# Shaping a nanobody against a Wzt C-terminal domain protein

The starting design was a nanobody set against the strands and adjoining loops of a Wzt C-terminal domain-containing protein from Nitrospirales. All structures and binding effects described here were predicted by computation, and none was measured.

Target sequence: MSLRPSLQAIVVCDTIIEDRNTGKKSLVGIFTHLASKAFPCNYPSMSIYFCVTDAEGDYTFSLTLVHLDQNKQIAENTLPTITIKNRLQIVDYGITILHVQFQSPGRYDFRLFANNEFIGNKDFVVIQAKQPAQHSPNL

Starting nanobody: QVQLVESGGGLVRTGGSLRLSCAASGSTSNLNSMKWYRQAPGLQREWIATIFRSGKTNYASSVEGRFTGSRENEETVYLYLNNLEPEDTAVYYCEVQDFLTAKAYWGQGTQVTVSS

This is the structural model for those sequences.
Amino acid sequence: MSLRPSLQAIVVCDTIIEDRNTGKKSLVGIFTHLASKAFPCNYPSMSIYFCVTDAEGDYTFSLTLVHLDQNKQIAENTLPTITIKNRLQIVDYGITILHVQFQSPGRYDFRLFANNEFIGNKDFVVIQAKQPAQHSPNL
Amino acid sequence: QVQLVESGGGLVRTGGSLRLSCAASGSTSNLNSMKWYRQAPGLQREWIATIFRSGKTNYASSVEGRFTGSRENEETVYLYLNNLEPEDTAVYYCEVQDFLTAKAYWGQGTQVTVSS
């Protein structure tokens, strides 16, 4: 029976860059909110960084994106199964999701699961951006 | 690489129905949810449905209640178009993301034309 991992970090950003020489990750464009002038809107790319410890065994990590007020899933991803040899090993991972469709403003929550057990979340807000009123000429 | 092929488009009268299919081939072991888009002449591509791996489907408000998505398996999904209207005339595309590589793949599209 696999231990339930302890989530040490979860961060939502635009892009994750990994240095080929060091293996270190850089998180670019960390955000707490997104803005759109119109809905539905397509957000072309976002990335989720997470870090776990206190895990031993085989794990399939999965992620859902949920509109909190509606309790409606709008996106999902699943990682390949990994093996963690001992509970002192620290594992970090980046997930990219393309073409996320936001149908409305509101609070959205990324929910992270290990072997279908909830281990943590990260929320953010999508807001309606104001557009300048288009003044019709008197023609 | 993943290849997507849409089929099932055609000419239909207002109020008619069609079934579209999207079939993936190639390196298909890591596919995420499959999505349907459409593009009418002179307009931007519009998202219309997301079919999750479970078969659960989200719809754009413009098609909800008229269109139904379903999943046959990990490589094949359908979109049932009912009560079609002339404004549904468009090229319909499917899209999938490979979750290992984070690459998105698009089909070439299938034409749907709704006449009065």

Numbering runs sequentially along each chain and follows no antibody scheme. Binder F52 lay across target Q73 to E76, flanked by binder N32, R53 and N58, while binder F99 covered target N77 to P80. Along a second stretch, binder K35 and Q97 hydrogen-bonded to the target backbone, and E95 and W106 met target H99. Binder Y37, W47 and Y59 extended the interface to target Q101 and Q103.

Each step mutated the template, meaning the best design so far.

## 1. S33G and F52L

S33 in CDR1 only grazed target E76, whereas F52 in CDR2 rested on target Q73 to E76. The double mutant underperformed in silico and could not be placed reliably. Loop flexibility from glycine or loss of the aromatic ring may have been responsible.

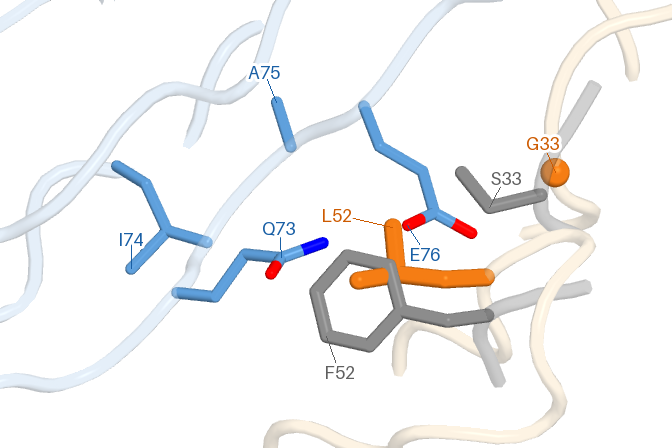
F52L and S33G beside target Q73 to E76, with old side chains gray, new ones orange and target residues blue. Here and below, any dashes link polar atoms that lie close in one sampled model; some don't hold up in repeat predictions, and the text doesn't count them.

## 2. F52M and Q97W

Alongside F52, this step changed Q97 in CDR3, which bonded to the backbone of target T96 and L98 and leaned on I97 and L98. The calculation strongly disfavored the pair. No dependable binding mode emerged, perhaps because bulky tryptophan cannot reproduce the amide's bonds, nor methionine the ring's flat face.

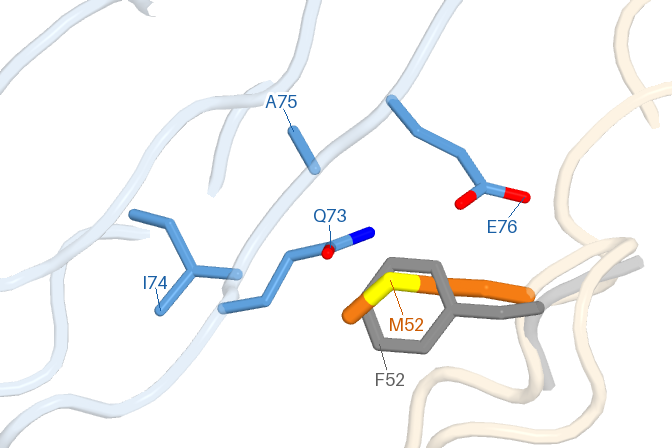
F52M beside target Q73 to E76.

## 3. A104T

A104 in CDR3 lightly brushed target L98 and H99. Threonine was predicted to weaken binding sharply. The complex became uncertain, and the slight original contact hardly explains such a loss, though a branched side chain may have lacked room.

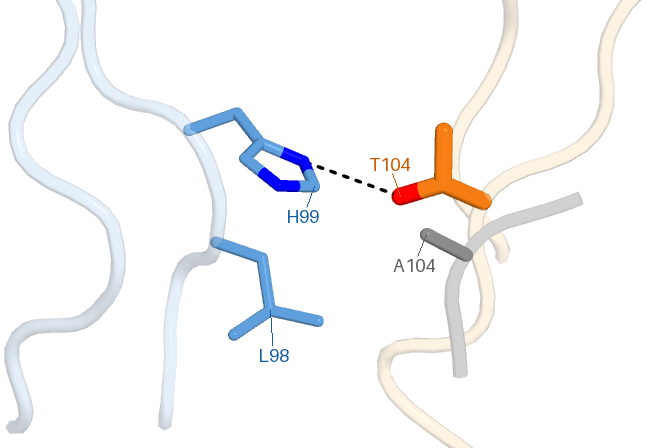
A104T near target L98 and H99.

## 4. A102Y

A102 in CDR3 sat against target T96. Tyrosine was inferior by the score. It kept that contact, reached target I95 and bonded to the G94 backbone, but binder Q97 lost its packing against target I97. The added reach may have disturbed a more valuable neighbor.

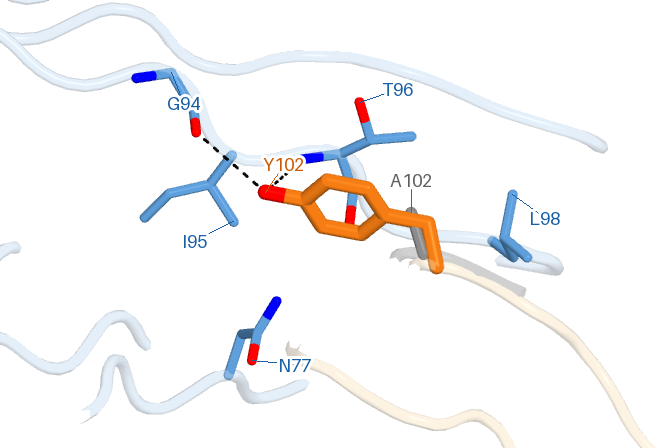
A102Y among target G94, I95 and T96.

## 5. F52T

Here the ring covering target Q73 to E76 was replaced alone. The mutant underperformed badly in silico. Its position on the target was unresolved, suggesting that small, polar threonine could not supply the broad packing surface of phenylalanine.

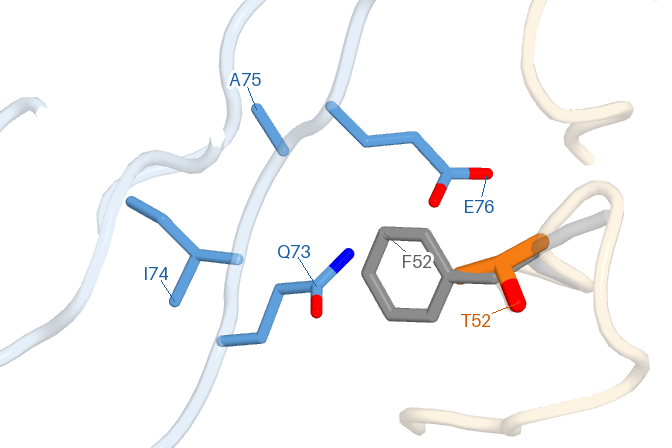
F52T overlaid on the template's pose, beside target Q73 to E76.

## 6. N58V and L100A

N58 in CDR2 touched target K72 and bonded to the Q73 backbone, while L100 in CDR3 skimmed target P80. The calculation favored this pair, and it became the template.

V58 kept the K72 contact without the hydrogen bond, and A100 still only skimmed P80. Binder N32 gained packing against target E76 and a bond to N77. Trimming a little-used leucine may have let the loops settle, but neither mutation was tested alone.

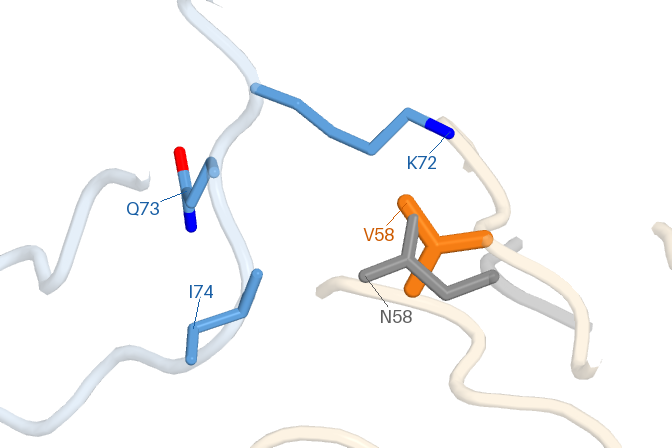
N58V beside target K72, Q73 and I74.

## 7. R53S and V58N

R53 in CDR2 lay against target E76 and bonded to it through its own backbone, and V58 touched target K72. The new design was superior by the score and was carried forward, with A100 retained.

S53 kept the backbone bond and added one from its side chain, a hydroxyl being a good partner for a carboxylate. N58 recovered its bond to the target Q73 backbone. Nearby, the binder S33 backbone engaged E76, while binder N32 lost its bond to the E76 backbone and its packing against target N77. Either mutation's added bond could account for the gain.

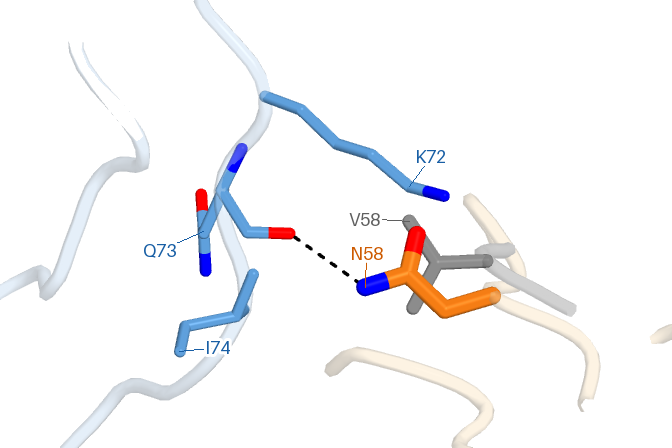
V58N beside target K72, Q73 and I74.

## 8. N32S and F99H

N32 in CDR1 touched target E76 and bonded to N77, and F99 in CDR3 covered target T78 to P80. Predicted binding was essentially unchanged, so the template stayed. H99 packed against and bonded to N77 and T78, the latter through the target backbone, while S32 held no lasting contact. A gain and a loss may have cancelled.

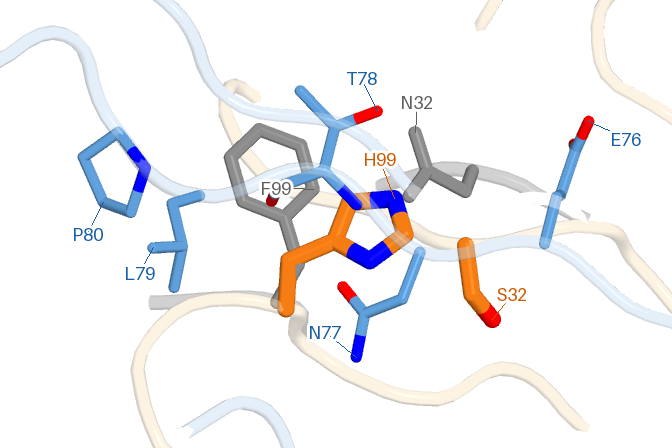
F99H and N32S along target E76 to P80.

## 9. S53Y and N58M

Both CDR2 residues made hydrogen bonds, S53 to target E76 and N58 to the target Q73 backbone. Their replacements were far inferior by the score. No trustworthy arrangement was found; tyrosine may have crowded E76, and methionine lacks asparagine's bonding amide.

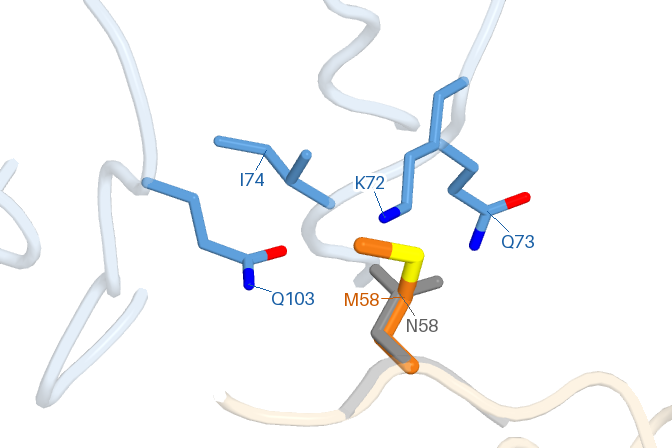
N58M overlaid on the template's pose, near target K72 to I74 and Q103.

## 10. F52R and N58I

F52 spanned target Q73 to E76, with N58 next to it on target K72 and Q73. A large weakening of binding was predicted. The model gave no firm placement, plausibly because a flexible charged chain replaced the ring while isoleucine removed a hydrogen bond.

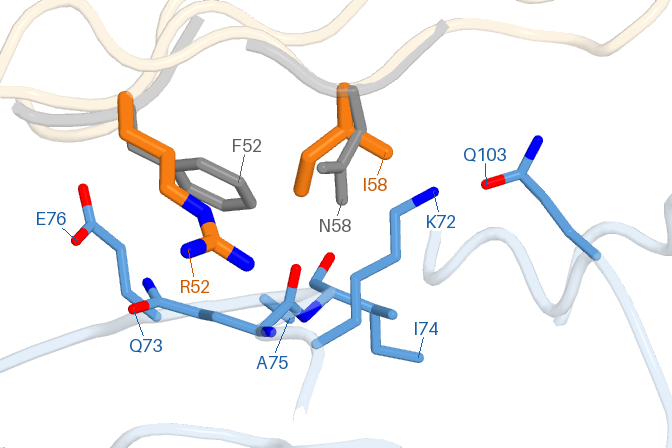
F52R and N58I overlaid on the template's pose, along target K72 to E76.

## 11. F52G and N58D

The same two residues, together covering target K72 to E76, became glycine and aspartate. This combination was heavily disfavored by the calculation. Its orientation remained uncertain, and any attraction between aspartate and target K72 probably could not offset losing the whole ring.

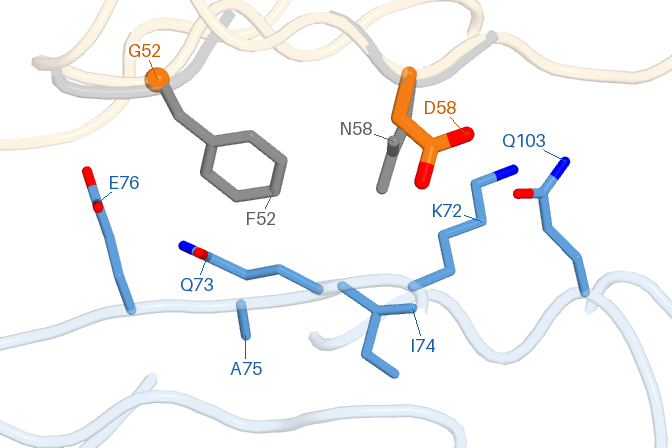
F52G and N58D overlaid on the template's pose, along target K72 to E76.

## 12. K35Q and F52Y

K35 in CDR1 bonded to the backbone of target L98 and H99, while F52 lay on target Q73 to E76. The pair greatly underperformed in silico, leaving no reliable contacts to inspect. Glutamine is shorter than lysine and uncharged, and tyrosine's hydroxyl needs space, so either could have been at fault.

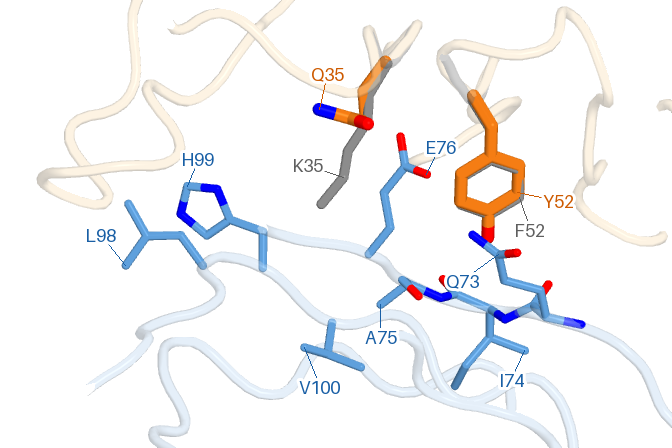
F52Y and K35Q overlaid on the template's pose, with target Q73 to E76 and L98 to V100.

## 13. F99N

Binder F99 rested on target T78, L79 and P80. Asparagine was predicted to strengthen binding greatly, and this design became the template.

N99 lay against target N77 and bonded to both it and the T78 backbone. Binder N32 regained its bond to the target E76 backbone, and binder S33 now bonded to E76 by its side chain instead of its backbone. This patch seems to reward polar partners over hydrophobic cover. Histidine had made similar bonds in step 8, where N32S may have masked a benefit.

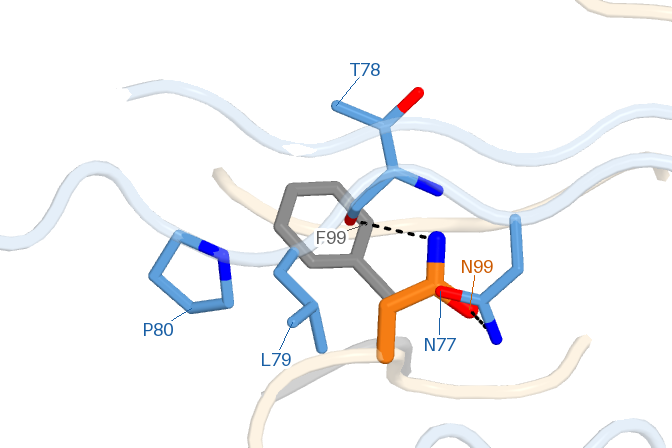
F99N beside target N77 to P80.

## 14. Q97N and N99F

Binder Q97 bonded to the backbone of target T96 and L98, and N99 to target N77 and T78. The result was much inferior by the score. The shorter N97 held L98 but missed T96, and F99 traded its bonds for packing on T78 to P80. Undoing step 13 could alone explain the drop, so the cost of Q97N is uncertain.

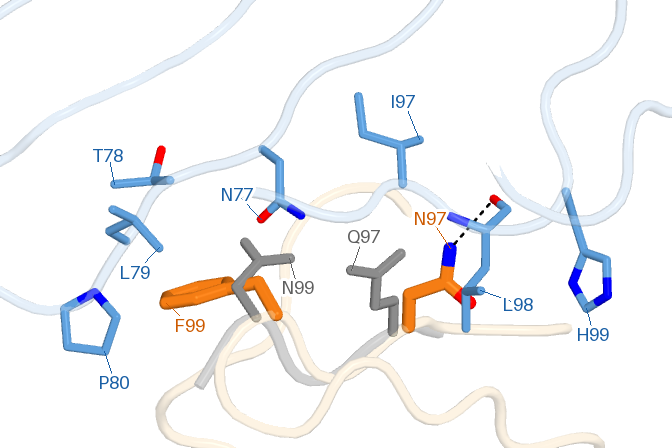
N99F and Q97N with target N77 to P80 and I97 to H99.

## 15. N99F and K103E

N99 held target N77 and T78, whereas K103 in CDR3 scarcely reached target L98. The calculation disfavored the pair by a wide margin. E103 remained peripheral, F99 again lacked the hydrogen bonds, and binder A102 left target T96. Losing N99 probably mattered, but the charge reversal was not isolated.

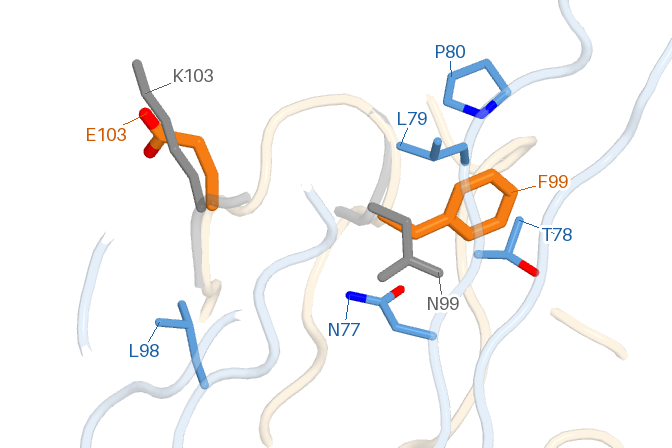
N99F and K103E with target N77 to P80 and L98.

## 16. A104T

Binder A104 still brushed target L98 and H99 in the current template. Threonine was predicted to weaken binding. It settled against L98, and binder N99 and A100 gained packing, but binder W106 lost target H99 and the S33 bond to target E76 reverted to the binder backbone. The extra bulk may have shifted the interface, consistent with step 3.

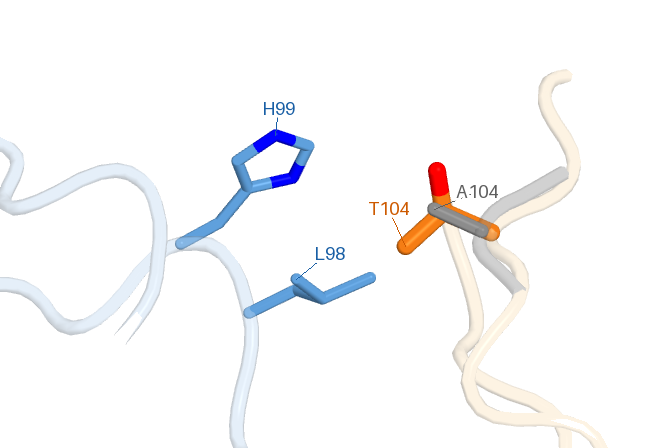
A104T near target L98 and H99.

## 17. F52L and A104S

Binder F52 covered target Q73 to E76, and A104 sat at the edge of target L98 and H99. This variant was far inferior by the score and had no well-defined position on the target. That fits the other F52 replacements, although serine may have contributed.

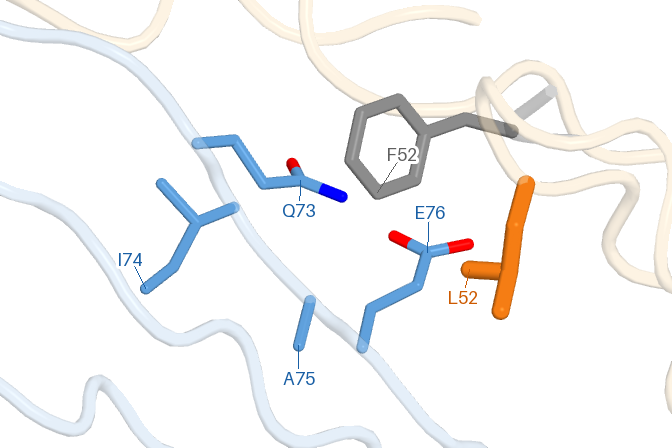
F52L beside target Q73 to E76.

## What this target wants from a binder

The best design came from step 13. It carried R53S, F99N and L100A and was predicted to bind far better than the start, with a confidently modelled interface.

Final nanobody: QVQLVESGGGLVRTGGSLRLSCAASGSTSNLNSMKWYRQAPGLQREWIATIFSSGKTNYASSVEGRFTGSRENEETVYLYLNNLEPEDTAVYYCEVQDNATAKAYWGQGTQVTVSS

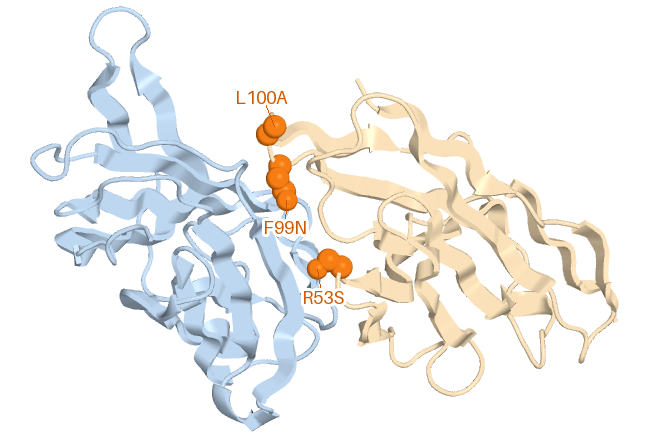
The final complex, with the target pale blue, the binder pale orange and side chains that differ from the start as orange spheres.

The predictions favor phenylalanine at binder position 52, lying across target Q73 to E76. Every variant lacking it fared worse, though only threonine was tested alone. Around it they favor compact hydrogen-bonding side chains: N32, S33 and S53 for target E76, N58 for the target Q73 backbone (valine was also tolerated), and, most clearly, N99 for target N77 and T78.

On the second stretch, the favored designs keep long polar side chains, K35 and Q97, that reach the target backbone, although neither was mutated alone. Binder Y37, W47, Y59, E95 and W106 complete the interface but went untested. Alanine suffices at binder position 100 and is preferred to tyrosine at 102 and threonine at 104. The predictions argue against replacing F52, restoring phenylalanine at 99, or adding bulk at the rim merely to gain contacts.